# Shaping a nanobody against ClpS

The target is the ATP-dependent Clp protease adapter protein ClpS from the Rhizobium/Agrobacterium group.

Target sequence: MSDNGIALKPKTKSKPKLDRPKLYKVILFNDDYTPREFVVMILKAVFRMSEEVGYRVMMTAHKLGSSVVVVCTKDIAETKVKEAMDYAKEAGFPLMLTAEPEE

Starting nanobody, numbered sequentially along the chain: EVQLVESGGGLVQPGGSLRLSCAASGFTFSKYNMYWVRQAPGKGLEWVAVILVRFGGTVYVDSVKGRFTISRDNAKKSLYLQMNSLRAEDTAVYYCARGRPKGVGGIGILAAIGYRGQGTLVTVSS

The predicted pose of the binder on its target:
């Protein structure tokens, strides 16, 4: 029985990046305690959304459990997540956002 | 040193209105989120409304939206709650409360509140 000459390698990640910057998704999660108006206020103040867009993002999180807020560089995403969550903590609300790699 | 003194409570019929006031002293009033919270007989503390410094906005618990309005007058160091269309379930002791400093706190309204006053009783009854 011959070896096919093919070295077994672990599955690799997708093809190497073509020098593109790695982007991160900011994800808003639904919770039962943070008032809807506060969520929209955060989306407007921290993420610079209009009232209409902020409401739609908030309602998406309400209906589906989470919503993508923005895709941006890692440093910006992490800074915005921290800013939003710090403001929520100061107000007494358990608002949850994450910054996760986009693929 | 922080003092919050509520006033304006009383007995009112359903459908009526009351305006609560809170005189604040001992801190830079304009720099703190300010809250109204209430405690109905035999129940725990419930958040009613907040007026936020950083966003300039107001947020209400769902049961009072459209009926209650929180406001503040920084020059007079005063917080207000206008209560309209009052219902029996609004019966409670109402407290004026100040938020904690930036970066301090935790999950839930009690963790966000650093100080509260003695309260003013609102009774909504026929």
């Amino acid at each position: 029985m011959s070896d096919n000459g093919i070295a077994l390698k672990p599955k690799t990640k997708s093809k190497p990046k073509l020098d593109r910057p790695k982007l991160y998704k900011v994800i808003l999660f639904n919770d039962d305690y943070t008032p809807r108006e506060f969520v929209v206020m955060i989306l407007k103040a921290v993420f610079r959304m209009s009232e209409e867009v902020g409401y739609r993002v908030m309602m998406t999180a309400h209906k589906l459990g989470s919503s993508v807020v923005v895709v941006c560089t890692k440093d910006i995403a992490e800074t915005k997540v921290k800013e939003a969550m710090d403001y929520a903590k100061e107000a007494g609300f358990p608002l949850m956002l994450t910054a996760e790699p986009e693929e | 040193e922080v003092q919050l003194v509520e006033s304006g409570g009383g007995l009112v019929q359903p459908g009526g209105s009351l305006r609560l006031s809170c005189a604040a002293s001992g801190f830079t009033f304009s720099k703190y989120n300010m809250y109204w919270v209430r405690q109905a007989p035999g129940k725990g503390l419930e958040w009613v409304a907040v007026i936020l410094v950083r966003f300039g906005g107001t947020v209400y618990v769902d049961s009072v939206k459209g009926r209650f309005t929180i406001s503040r007058d920084n020059a007079k160091k005063s917080l207000y709650l206008q209560m309209n269309s009052l219902r029996a379930e609004d019966t409670a002791v109402y407290y004026c409360a100040r938020g904690r400093p930036k970066g301090v706190g935790g999950i839930g309204i009690l963790a966000a509140i650093g100080y509260r006053g003695q309260g003013t009783l609102v009774t909504v009854s026929s």

All structures and binding effects described here are computed predictions, not laboratory measurements.

## CDR1 and CDR3 beside target residues 89–92

Problem: Binder N33, in CDR1, only grazes target E90 and A91. In your view, is N33->V a gain or a loss for binding?

Solution: A predicted loss, so N33 stays. The variant has no reliable placement on ClpS. Branched, nonpolar valine may suit the nearby target backbone less well than asparagine does.

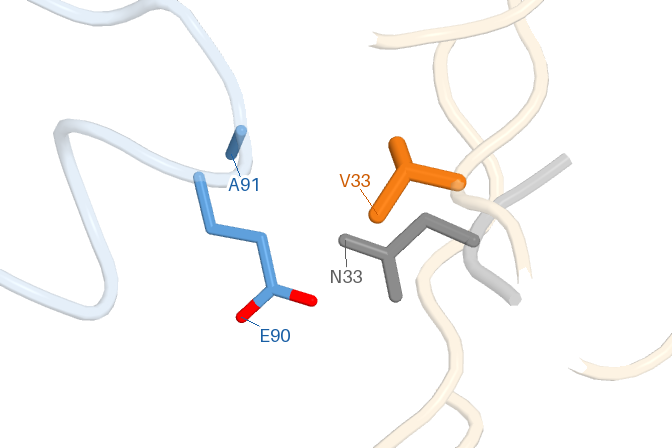
N33->V beside target E90 and A91, with the old side chain gray, the new one orange and target residues blue. Throughout, dashed lines are the polar contacts of just the one model drawn; the text follows the consensus of the predictions, so the two can differ.

Problem: Binder G106, in CDR3, brushes target K89 and G92. True or false: G106->L would cost some binding.

Solution: True, binding is predicted to drop, and G106 stays. The bound arrangement is uncertain, but leucine may be too large here.

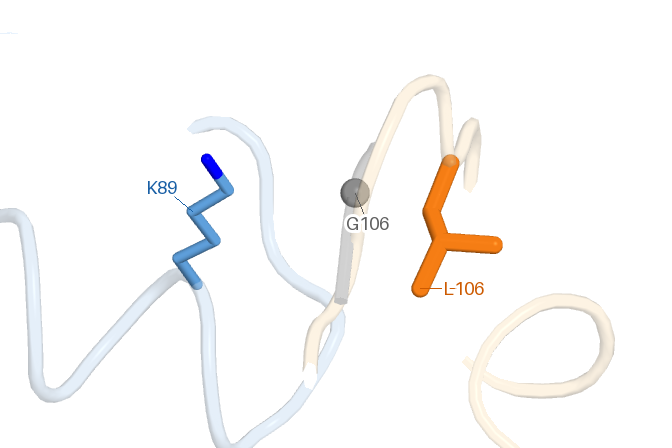
G106->L beside target K89.

Problem: In CDR3, binder G105 skims target K89, and binder G108 shares a backbone hydrogen bond with target G92. How would G105->L + G108->R change engagement?

Solution: It weakens predicted engagement, and neither mutation is kept. No dependable complex emerges. Either large side chain could crowd the loop's approach.

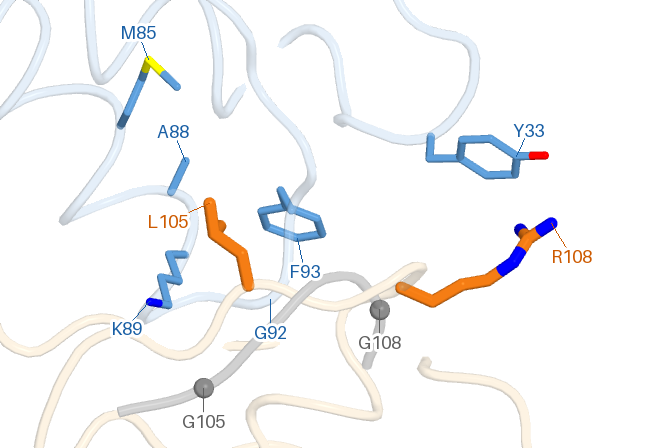
G105->L + G108->R laid onto the earlier design's pose, near target K89, G92 and F93.

## CDR2 at the target helices, and the CDR3 edge

Problem: Binder F55, in CDR2, rests against target A45 and Y87. Evaluate F55->N: better binder, worse binder, or equivalent?

Solution: A worse binder by prediction, so F55 stays. The new contacts are uncertain, though a polar amide probably matches this greasy surface poorly.

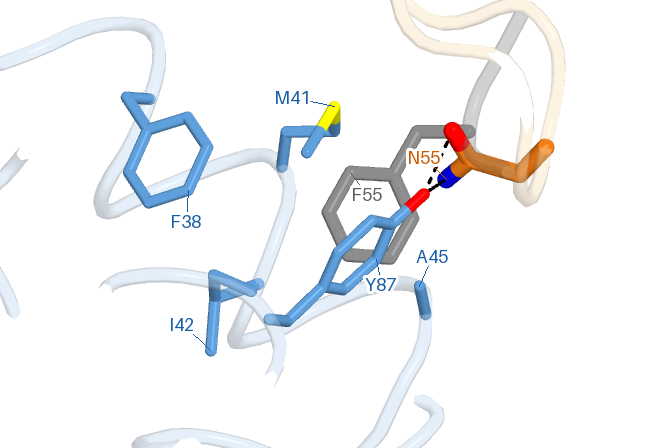
F55->N among target F38, M41, I42, A45 and Y87.

Problem: In CDR3, binder I107 leans on target P94, while binder A112 just reaches target E90, A91 and G92. Does I107->Q + A112->V weaken binding?

Solution: Yes, it is predicted to, and the pair is dropped. With no trustworthy structure, lost nonpolar contact and added bulk are both possible causes.

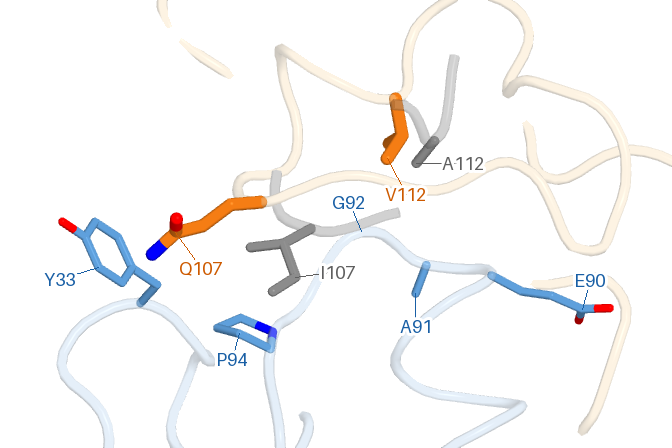
I107->Q + A112->V near target E90, A91, G92 and P94.

Problem: Binder G105 makes only glancing contact with target K89. Would you call G105->F a gain or a loss?

Solution: A computed loss, so glycine remains. The variant cannot be placed with confidence, perhaps because the ring finds no room beside the target helix.

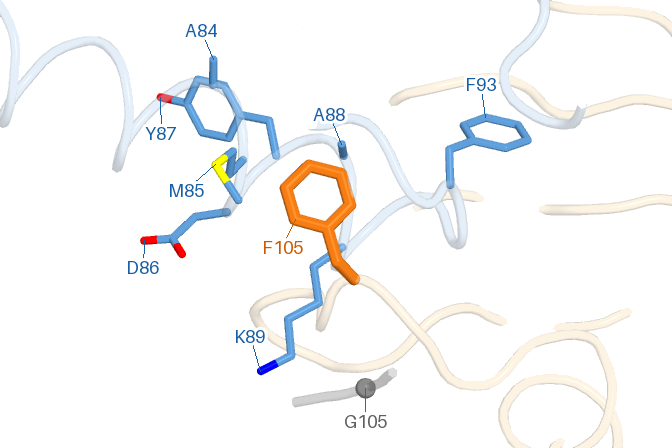
G105->F laid onto the earlier design's pose, near target M85, A88 and K89.

Problem: Binder F55 contacts target A45 and Y87, and the backbone of binder G103, in CDR3, hydrogen-bonds to target E90. True or false: F55->G + G103->A would cost binding.

Solution: True, modelled binding falls, and both mutations are discarded. No clear arrangement results. Removing the ring may leave a gap, but alanine could also disturb CDR3.

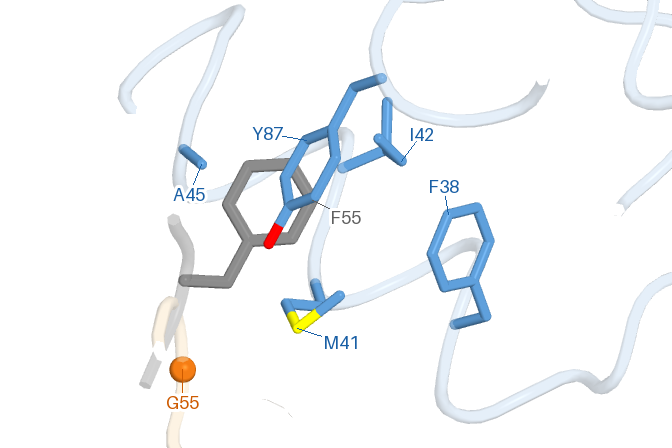
F55->G among target F38, M41, A45 and Y87.

Problem: Binder L52, in CDR2, nestles against target F38 and M41. How would L52->Y change engagement?

Solution: Engagement is expected to weaken, so L52 stays. Its replacement's contacts are unresolved, but tyrosine may overfill a space suited to leucine.

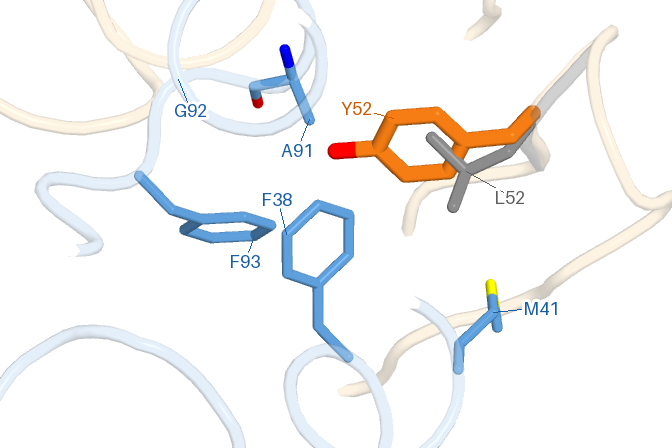
L52->Y laid onto the earlier design's pose, near target F38, M41 and A91.

## The CDR3 backbone

Problem: In CDR3, binder K102 lies against target E90, and binder G106 lightly touches target K89 and G92. Evaluate K102->P + G106->A: better, worse, or equivalent?

Solution: A better predicted binder, which becomes the best design so far. Binder P102 hardly reaches target E90, but binder A106 forms a backbone-to-backbone hydrogen bond with target K89. Binder I109 gains a similar bond to target G92 and settles against target F93. Proline and alanine both restrict backbone motion and may steady the loop, though neither can be credited alone.

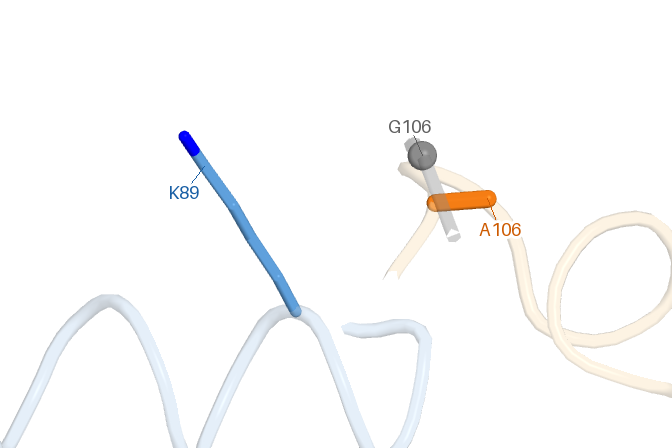
G106->A beside target K89.

Problem: Binder G108 bonds backbone to backbone with target G92. Does G108->S weaken binding?

Solution: No, it strengthens predicted binding and is carried forward. The bond persists, and binder N33 gains a hydrogen bond to the backbone of target E90. Serine adds no direct contact, so it may help by subtly reseating the loops.

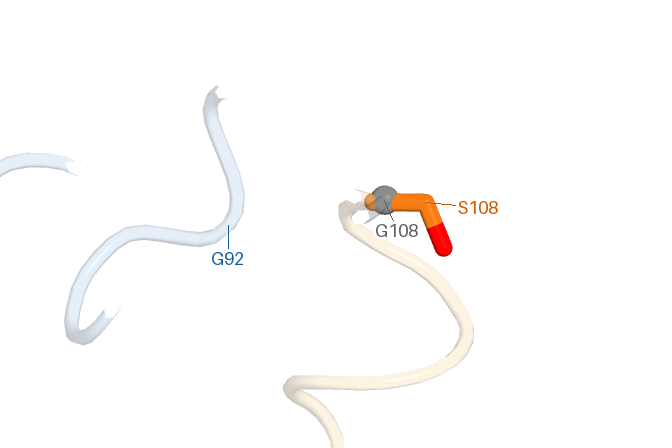
G108->S beside target G92.

## Around target residues 87–94

Problem: Binder R54, in CDR2, lies against target Y87. Is R54->K a gain or a loss, would you say?

Solution: Seemingly neither; the prediction is a wash, and R54 stays. Lysine still touches target Y87 and adds a backbone hydrogen bond to it. One long, positive side chain apparently substitutes for another.

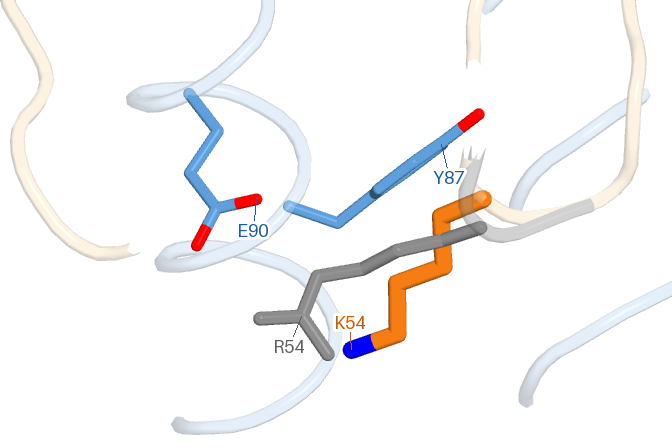
R54->K beside target Y87 and E90.

Problem: Binder I107 touches target P94, and binder S108 pairs with the backbone of target G92. True or false: I107->G + S108->G would cost binding.

Solution: False; predicted binding is about the same, and the best design so far stands. Binder G107 has no stable target contact, and binder G108 merely brushes target G92. Binder N33 loses its bond to target E90, and binder L52 its contact with target A91, while binder F55 reaches target V46. These contacts do not readily explain the tie.

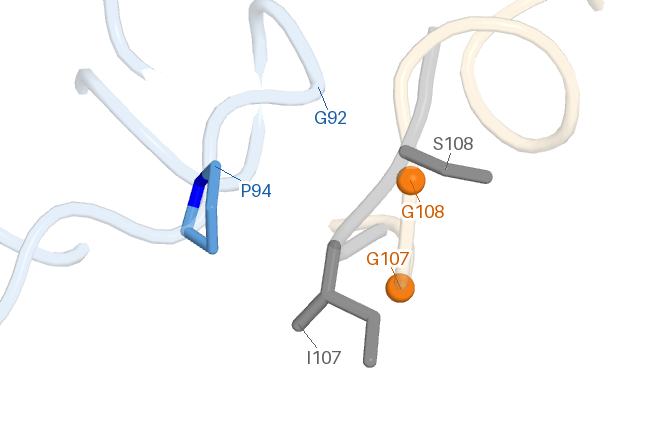
I107->G + S108->G beside target G92 and P94.

Problem: Binder N33 hydrogen-bonds to the backbone of target E90. How would N33->W change engagement?

Solution: It greatly weakens predicted engagement and is rejected. No convincing complex forms. Tryptophan probably sacrifices the amide's bond and crowds the site.

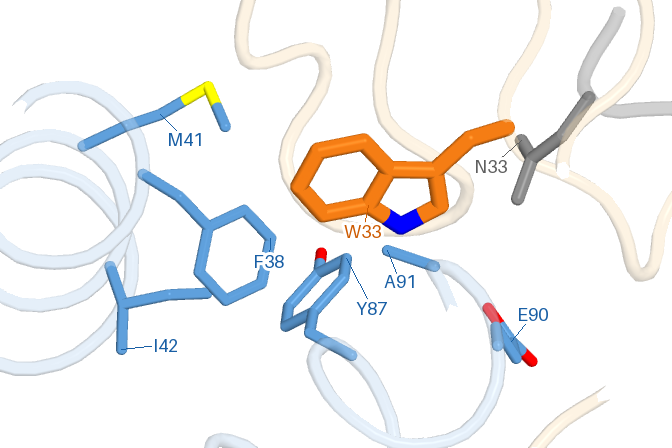
N33->W near target F38, Y87, E90 and A91.

Problem: Binder Y35, in CDR1, hydrogen-bonds to the backbone of target E90 and A91, while binder R54 touches target Y87. Evaluate Y35->F + R54->F: better, worse, or equivalent?

Solution: Worse, as modelled, so neither is kept. Binder F35 only grazes its former partners, while binder F54 meets target F38, I42, A45 and Y87. Binder W47 loses target P35, and binder F55 loses target Y87. The missing hydroxyl, competition between neighbouring rings, or both may be responsible.

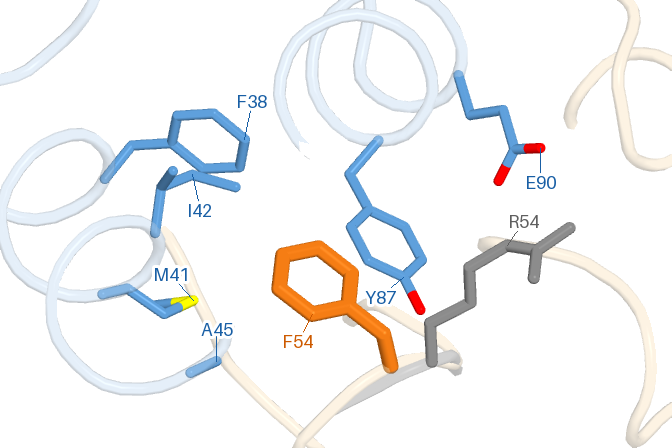
R54->F among target F38, I42, A45 and Y87.

Problem: Binder L52 now contacts target F38, M41 and A91, and binder R54 contacts target Y87. Does L52->Y + R54->S weaken binding?

Solution: Yes, severely in the prediction, and the pair is set aside. Its placement is unreliable. Tyrosine's bulk is a suspect, given its earlier result alone, though serine may also forfeit contact.

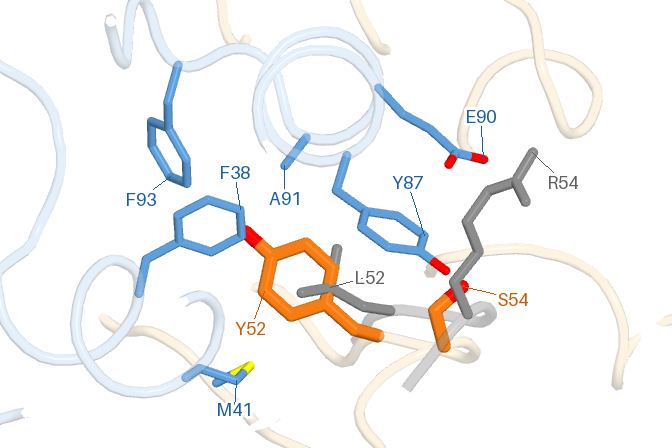
L52->Y + R54->S near target F38, M41, Y87 and A91.

Problem: Binder I109, in CDR3, shares a backbone hydrogen bond with target G92 and presses against target F93. Do you expect a gain or a loss from I109->N?

Solution: A large predicted loss, so I109 stays. No credible bound structure emerges. Asparagine offers the same backbone groups, which suggests that the nonpolar side chain matters.

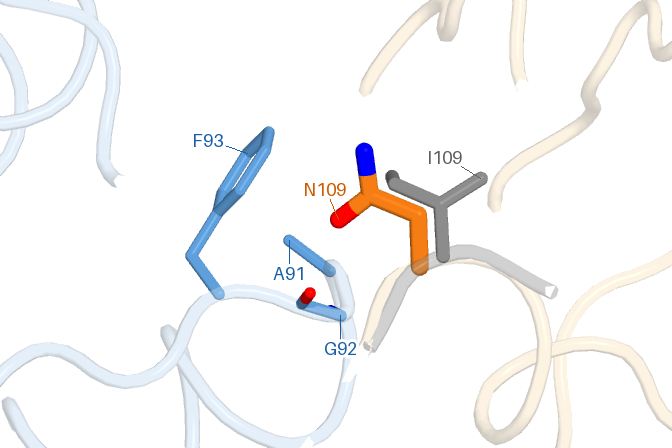
I109->N beside target A91, G92 and F93.

## CDR2 and the patch around target F38

Problem: Binder F55 sits against target A45 and Y87. True or false: F55->L would cost binding.

Solution: False; predicted binding improves greatly, making this the best design so far. Leucine keeps target Y87 and trades target A45 for F38, M41 and I42. Binder V59 also gains contact with target M41. Unlike asparagine or glycine, leucine supplies a hydrophobic side chain, and it probably fits between the helices better than a flat ring.

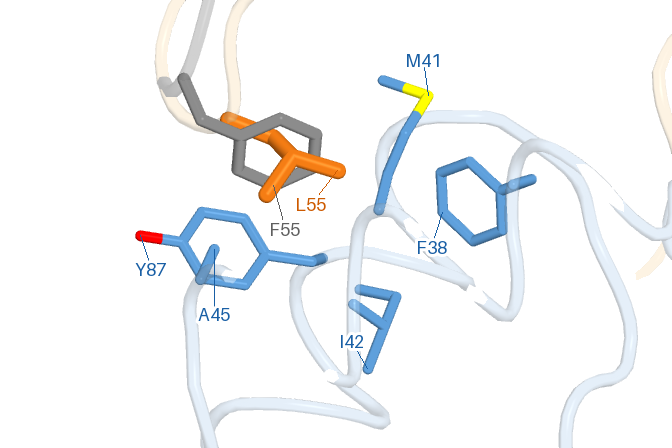
F55->L among target F38, M41, I42, A45 and Y87.

Problem: Binder L52 rests on target F38 and A91. How would L52->W change engagement?

Solution: Computed engagement weakens sharply, and L52 stays. The new contacts cannot be assigned, but as with tyrosine, the ring is probably too large.

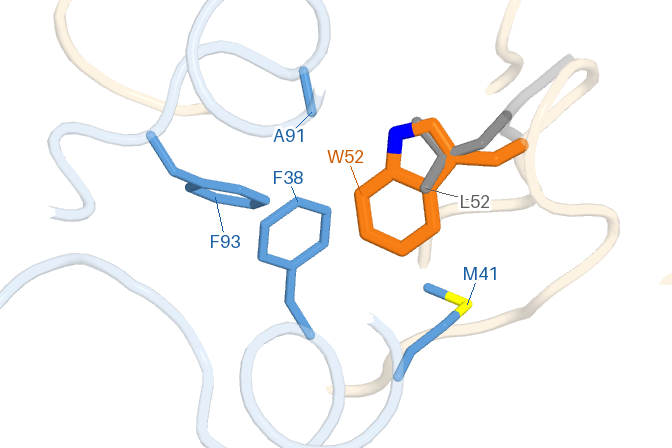
L52->W near target F38, M41, A91 and F93.

## The whole interface

The best design overall carries F55->L + K102->P + G106->A + G108->S. It is predicted to bind far better than the start, with a confidently modelled interface.

Final sequence: EVQLVESGGGLVQPGGSLRLSCAASGFTFSKYNMYWVRQAPGKGLEWVAVILVRLGGTVYVDSVKGRFTISRDNAKKSLYLQMNSLRAEDTAVYYCARGRPPGVGAISILAAIGYRGQGTLVTVSS

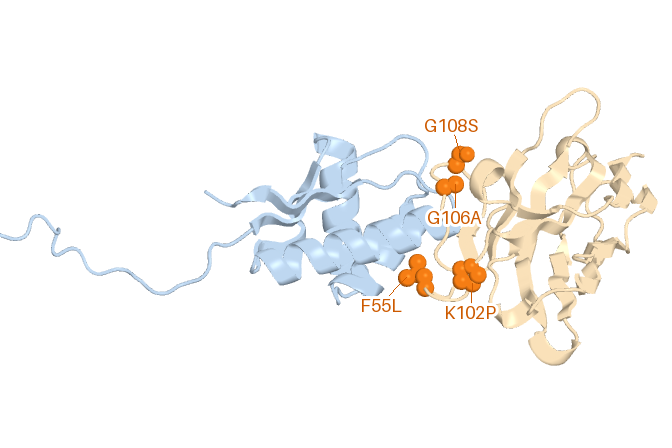
The final complex, with the target pale blue, the binder pale orange and side chains that differ from the start as orange spheres.

Against ClpS, the predictions favor medium-sized aliphatic side chains on the hydrophobic surface: binder L55 at target F38, M41, I42 and Y87, binder L52 at target F38 and A91, and binder I109 at target F93. Binder position 54 accepts arginine or lysine beside target Y87.

They also favor hydrogen bonds to the backbone of target K89 through G92. These come from the polar side chains of binder N33 and Y35, and from the CDR3 backbone, with small residues at 106 and 108. Binder P102 is supported only together with A106, and binder I107 may be dispensable. Binder W47, V59, Y60 and K65 contribute around target P35 and E37, including a salt bridge from binder K65 to target E37, but no variant tests them.

On the binder, the predictions argue against large rings at 52, valine or tryptophan at 33, asparagine at 55 or 109, and bulky side chains at 105 or 106.